# Fitting a minibinder to a cytochrome c domain protein

The binder covers a patch of short helices and loops, where lysines surround small and nonpolar side chains. This surface belongs to a cytochrome c-552/4 domain-containing protein from an Ignavibacteria bacterium.

Target sequence: MKIQFSMLLVLLLMLSFSTNSFAGPSFTGVKTCGACHKGAKGKNIFEKWQSTSHAKAFETLKSQKSKDIAAKMKISDPTTSDKCLNCHVTNSAKKDEGVSCESCHGAGSDYKAMNVMKDHNLAKQKGLILGKGDASLCKKCHNPNSPTYKPFDYNKKWNMVKHS

Starting binder, 82 residues: MKKSKREQILELLEELYEEYGKDSPKFKEFLKDLYDTVAFVDNDEDAENAVMFFAEDFFENDGDEDDKELVRYLLSLADKFQ

All structures and outcomes here are computed predictions, untested by experiment. Each mutant is made from the best design so far and compared with it, and only improvements are carried forward.

## The binder's second and third helices

Binder N49, in helix 3, grazes target C36, K112 and M114. Does N49->L undermine what the starting design does well?

Result: No, it is predicted to build on it, and L49 is kept. Leucine brushes the same residues plus target A35. A nonpolar side chain probably suits this largely nonpolar spot better than an amide.

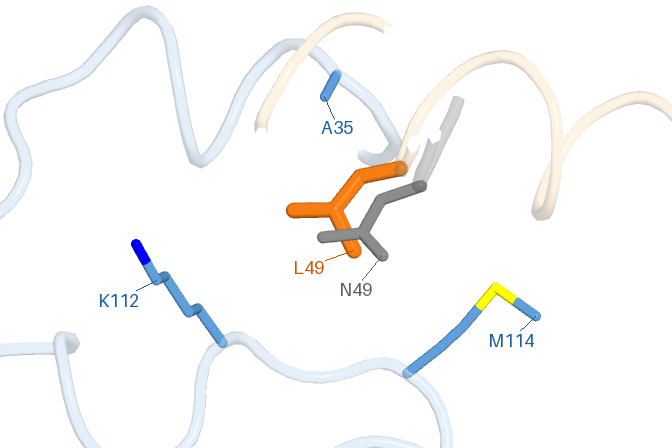
N49->L, with the old side chain gray, the new one orange, and target A35, K112 and M114 blue. Only one of the repeated predictions is pictured each time, with dashes for its possible hydrogen bonds; the discussion ignores those that don't recur across predictions.

Binder F40, in helix 2, rests against target K31, G34, K38 and F46. Say we engineer F40->Y: gain, loss or no real change?

Result: A predicted loss. Tyrosine adds a backbone hydrogen bond with target K31 but gives up G34. Its hydroxyl may keep the ring from settling as closely.

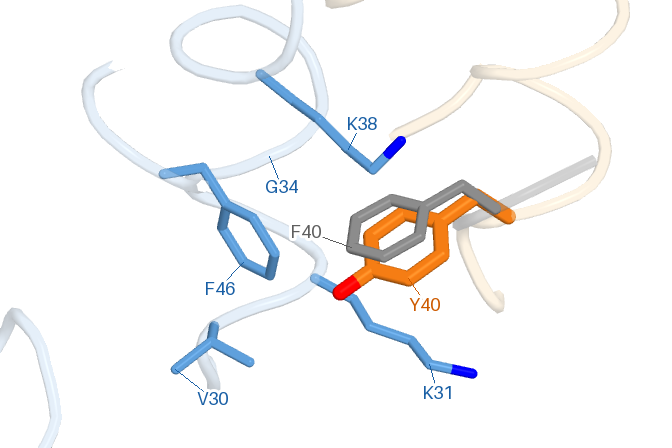
F40->Y among target K31, G34, K38 and F46.

Binder E45, in helix 3, forms a salt bridge with target K112. If we introduce E45->R, should we expect improvement?

Result: No, expect a decline. Arginine finds no lasting contact, probably because its positive charge replaces attraction to the lysine with repulsion.

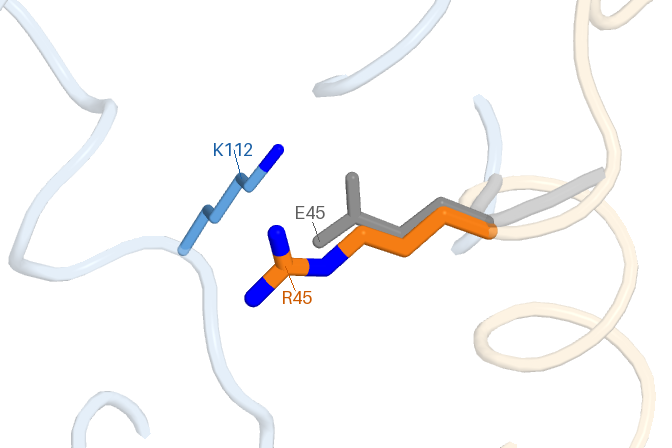
E45->R near target K112.

Farther along that helix, binder D57 pairs with the charge of target K41. Up, down or flat: binding after D57->E?

Result: Flat, in the prediction. Glutamate only skims K41, while binder L49 settles against target M114. Either the salt bridge matters little or the new packing offsets its loss.

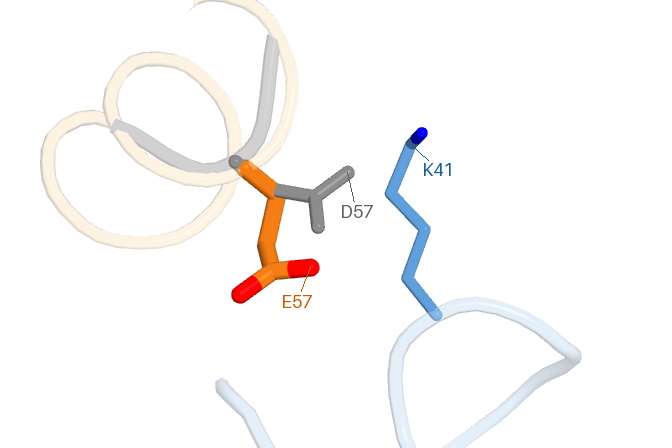
D57->E beside target K41.

## The fourth helix and the contact with target A35

Binder D79, in helix 4, has no regular contact with the target. Is the D79->E mutant a weaker or stronger partner?

Result: Apparently neither, as modelled. Glutamate keeps the charge and also stays clear of the target, so there is little reason for a change.

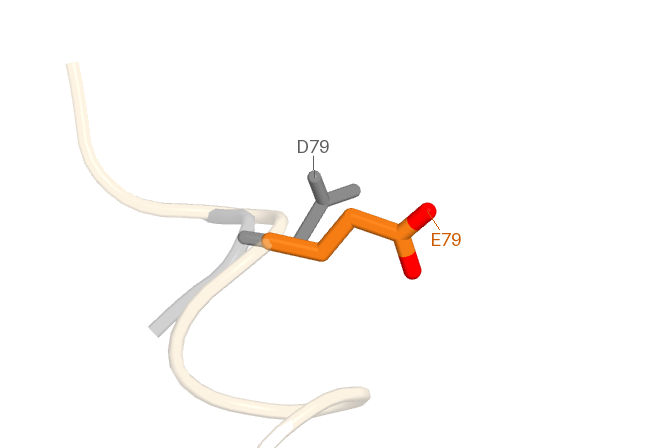
D79->E, with no target residue close enough to draw.

Binder T37, in helix 2, leans on target A35. Does T37->V undermine the best design so far?

Result: No, it is predicted to keep pace. Valine still meets A35, and binder L49 now presses on target A35 and C36. Trading a hydroxyl for a methyl at nearly the same size seems to achieve little.

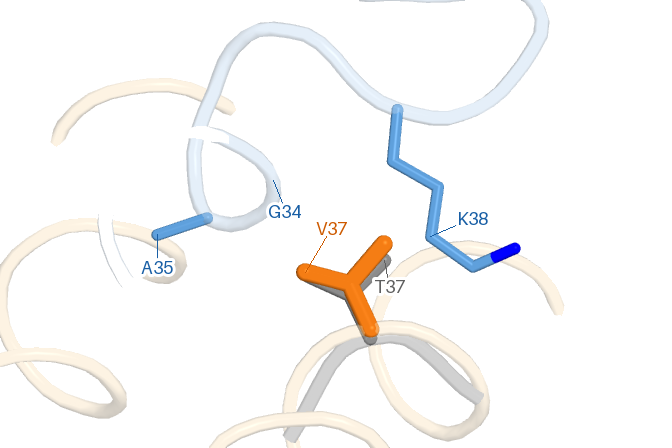
T37->V near target G34, A35 and K38.

## The surfaces around target M114 and F46

Binder F53, in helix 3, lies against target C36, K41 and M114. Say we make F53->I: gain, loss or no real change?

Result: A large predicted loss. The mutant cannot be placed on the target with confidence. Isoleucine is nonpolar too, but probably too short and branched to replace a broad ring.

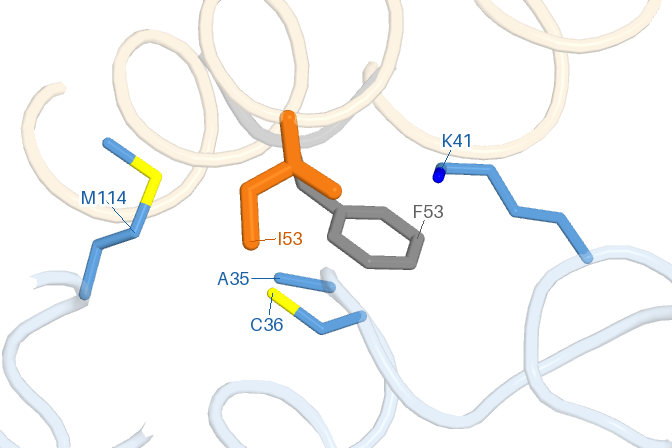
F53->I near target A35, C36, K41 and M114.

Leucine branches one carbon farther out than isoleucine. With the F53 ring spanning those three target residues, should we expect F53->L to help?

Result: No, expect a steep decline. Leucine reaches target C36 and M114 but misses K41. This suggests that the site needs the ring's size and flat shape as well as its nonpolar character.

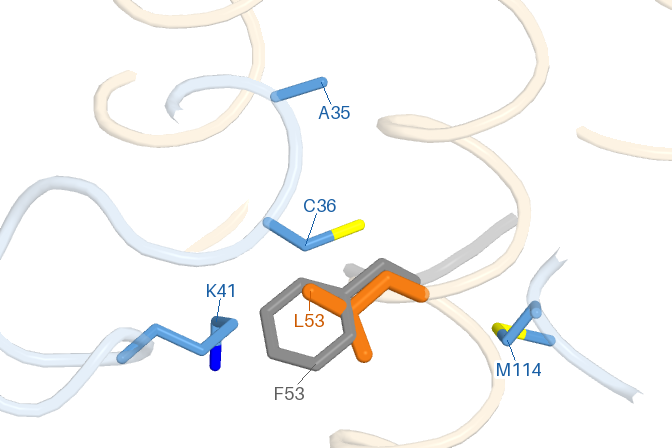
F53->L near target A35, C36, K41 and M114.

Back in helix 2, binder F40 sits between target K31, G34, K38 and F46. Up, down or flat after F40->H?

Result: Sharply down, by prediction. Like tyrosine, histidine holds three of those contacts and loses G34. A smaller, more polar ring likely makes a poor partner for target F46 and the lysines' carbon chains.

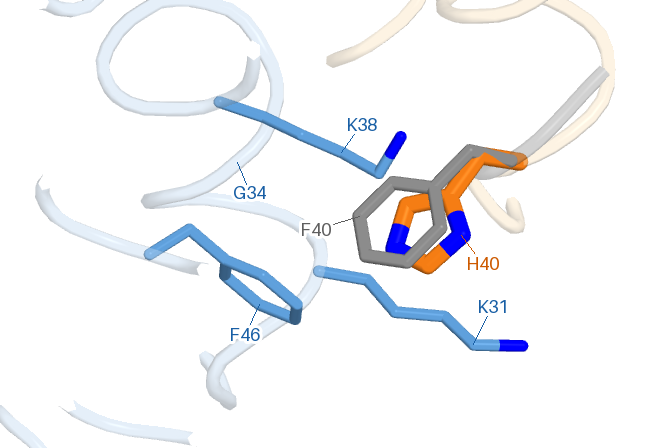
F40->H among target K31, G34, K38 and F46.

Binder E56, in helix 3, touches target M114 and forms a salt bridge with K118. Does E56->F make a weaker or stronger partner?

Result: Neither, the prediction suggests. Phenylalanine lies against both residues, so nonpolar contact may repay the lost charge pair. E56 stays.

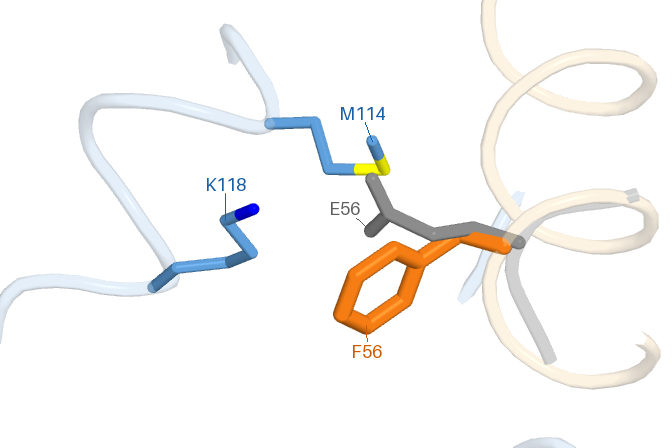
E56->F beside target M114 and K118.

Glutamine would leave binder position 40 with no ring to set against target K31, G34, K38 and F46. Does F40->Q undermine the design?

Result: Yes, it is predicted to do so badly. Only a hydrogen bond to target K38 is made here, and binder A50 also loses target A35. One polar bond seems no substitute for a well-seated nonpolar ring.

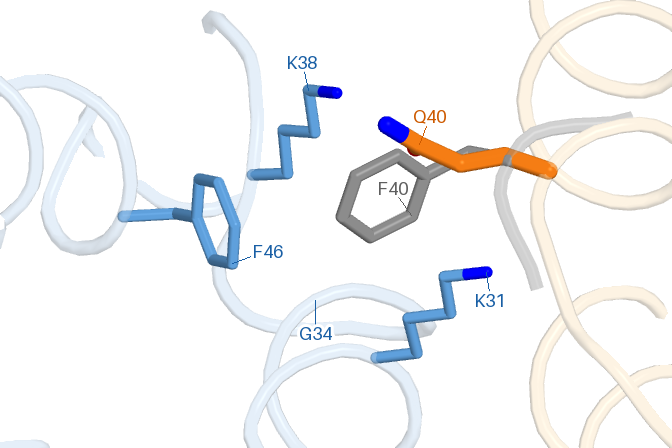
F40->Q near target K31, G34, K38 and F46.

## Beside target A35, K38 and K41

Binder T37 still has target A35 as its only partner. Say we engineer T37->I: gain, loss or no real change?

Result: A predicted gain, and I37 joins L49 in the best design so far. Isoleucine keeps A35 and also reaches target K38. The one carbon it has beyond valine probably supplies that reach.

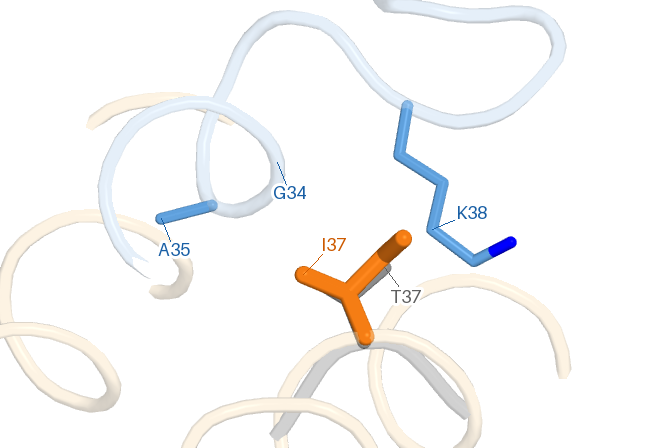
T37->I near target G34, A35 and K38.

Binder F54, in helix 3, rests on target K41. If we introduce F54->Y, should the binder improve?

Result: No, expect no meaningful change. Tyrosine keeps that contact, and its hydroxyl appears to add nothing useful.

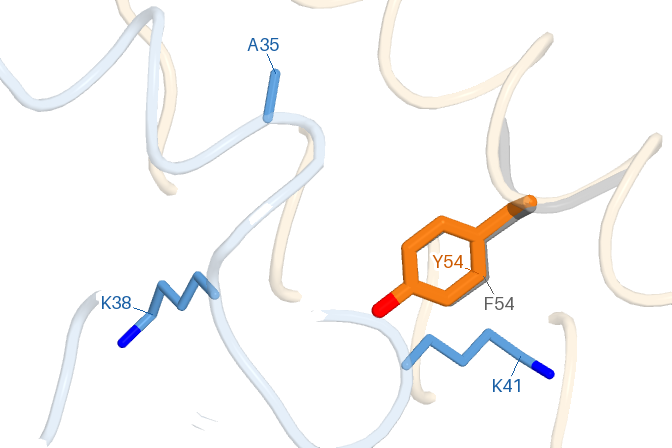
F54->Y near target A35, K38 and K41.

Binder I37 now spans target A35 and K38. Up, down or flat: binding after I37->L?

Result: Down, as computed, so I37 stays. Leucine touches both residues, but binder A50 comes away from target A35. Threonine, valine and isoleucine all branch next to the backbone, and leucine's more distant branch may disturb the neighbouring fit.

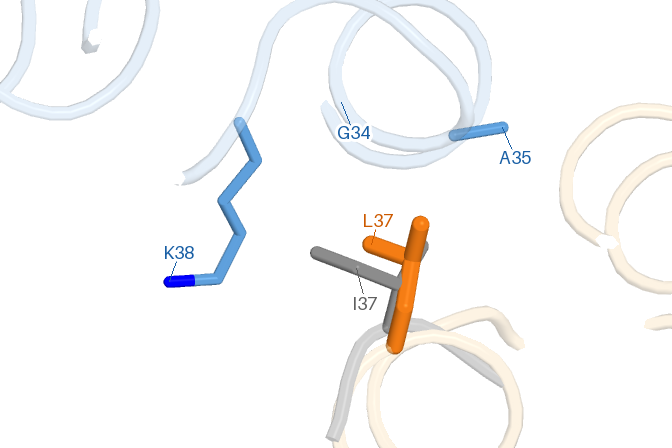
I37->L near target G34, A35 and K38.

## The third helix and an outlying loop

The ring of binder F54 contacts only target K41. Is the F54->Q mutant a weaker or stronger partner?

Result: Apparently neither, in the model. Glutamine also lies along K41, suggesting that this contact does not require a ring.

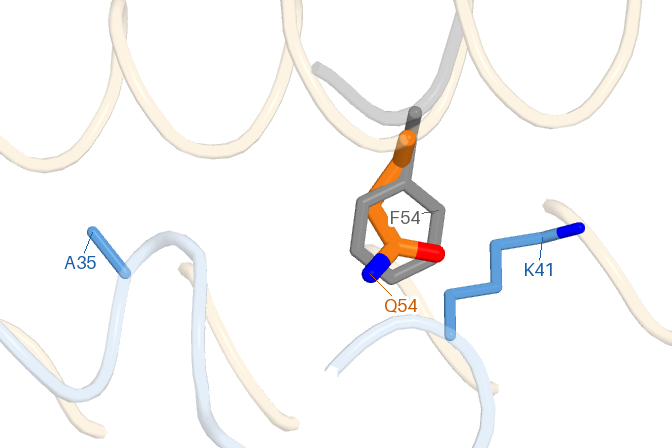
F54->Q near target A35 and K41.

Next door, binder F53 covers target C36, K41 and M114. Does F53->D undermine the best design so far?

Result: Yes, severely, according to the prediction, and no reliable bound arrangement emerges. Aspartate might seem a match for K41, but it probably leaves the ring's space empty and puts a charge against nonpolar neighbours.

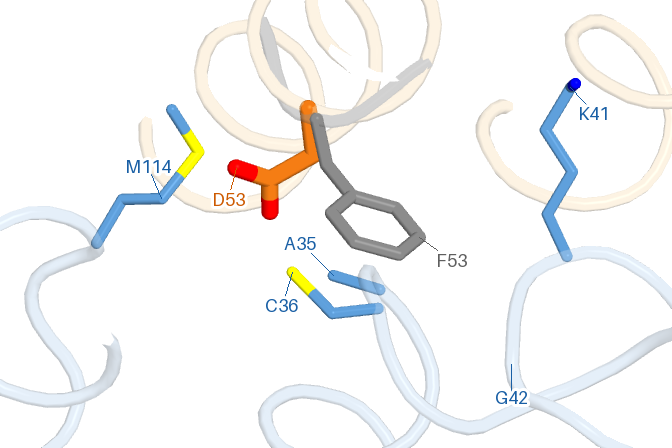
F53->D laid onto the earlier design's pose, near target C36, K41 and M114.

Binder A50, in helix 3, sits against target A35. Say we build A50->W: gain, loss or no real change?

Result: A heavy predicted loss, with the binder's placement left uncertain. Where two alanines meet, there is probably no room for tryptophan's double ring.

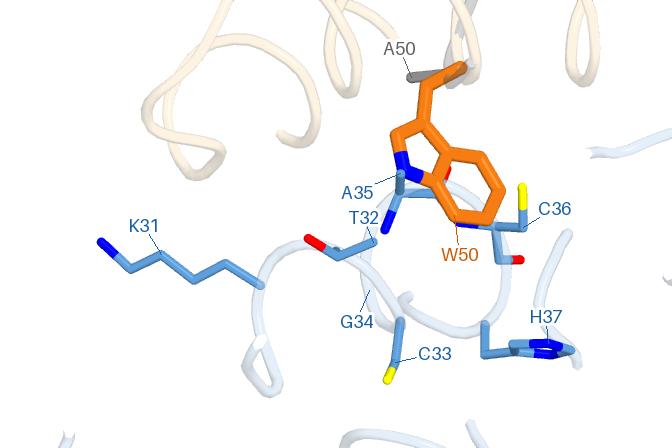
A50->W laid onto the earlier design's pose, near target G34, A35 and C36.

Binder Y20 lies in a loop and makes no sustained contact with the target. Should we expect Y20->E to improve the binder?

Result: Yes, improvement is expected, and E20 is kept. Glutamate stays off the target too, so contacts do not explain the gain. Extra negative charge may suit the lysine-rich surface, or the change may act through the binder's own fold.

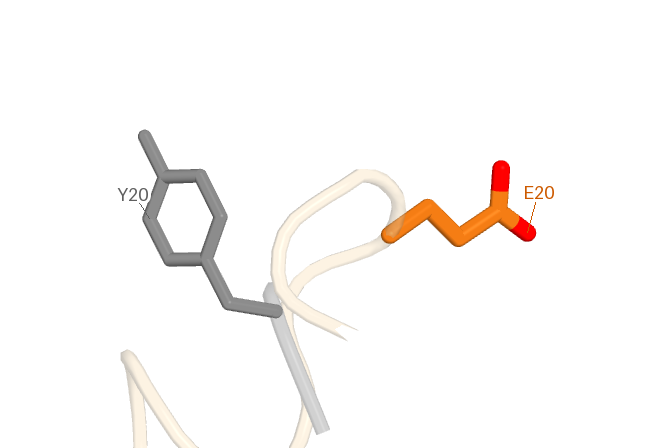
Y20->E, with the old binder laid onto the new pose and no target residue close enough to draw.

## What this target wants from a binder

The best design overall carries Y20->E + T37->I + N49->L. It is predicted to be a far better partner than the start, with a confidently modelled interface.

Final binder: MKKSKREQILELLEELYEEEGKDSPKFKEFLKDLYDIVAFVDNDEDAELAVMFFAEDFFENDGDEDDKELVRYLLSLADKFQ

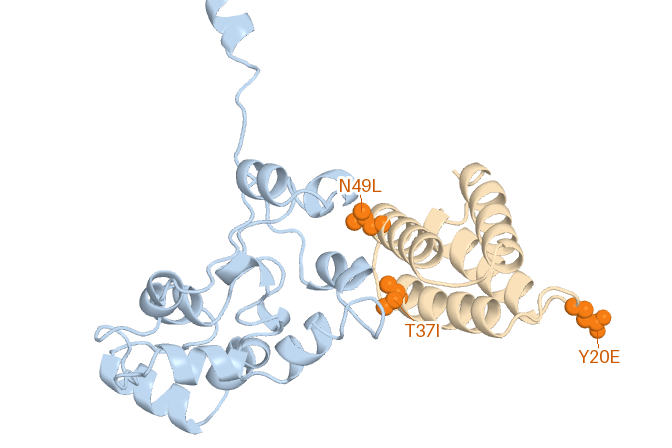
The final complex, with the target pale blue, the binder pale orange and the changed side chains as orange spheres.

The predictions favor two phenylalanines as the binder's anchors: F40 against target K31, G34, K38 and F46, and F53 against target C36, K41 and M114. Around target A35, they favor close nonpolar packing from binder I37, L49 and a small A50.

Acidic binder residues meet the surrounding lysines. E45 pairs with target K112, and reversing that charge is disfavored. Binder D42 and D62 pair with target K31 and K41, and binder D46 hydrogen-bonds to target T32, though none of these three was varied. Binder positions 54, 56 and 57 tolerate the replacements tried, and away from the interface glutamate is preferred to tyrosine at 20.

Above all, the predictions argue against smaller or more polar side chains at binder positions 40 and 53, and against bulk at 50. They also disfavor leucine at 37 and a positive charge facing target K112.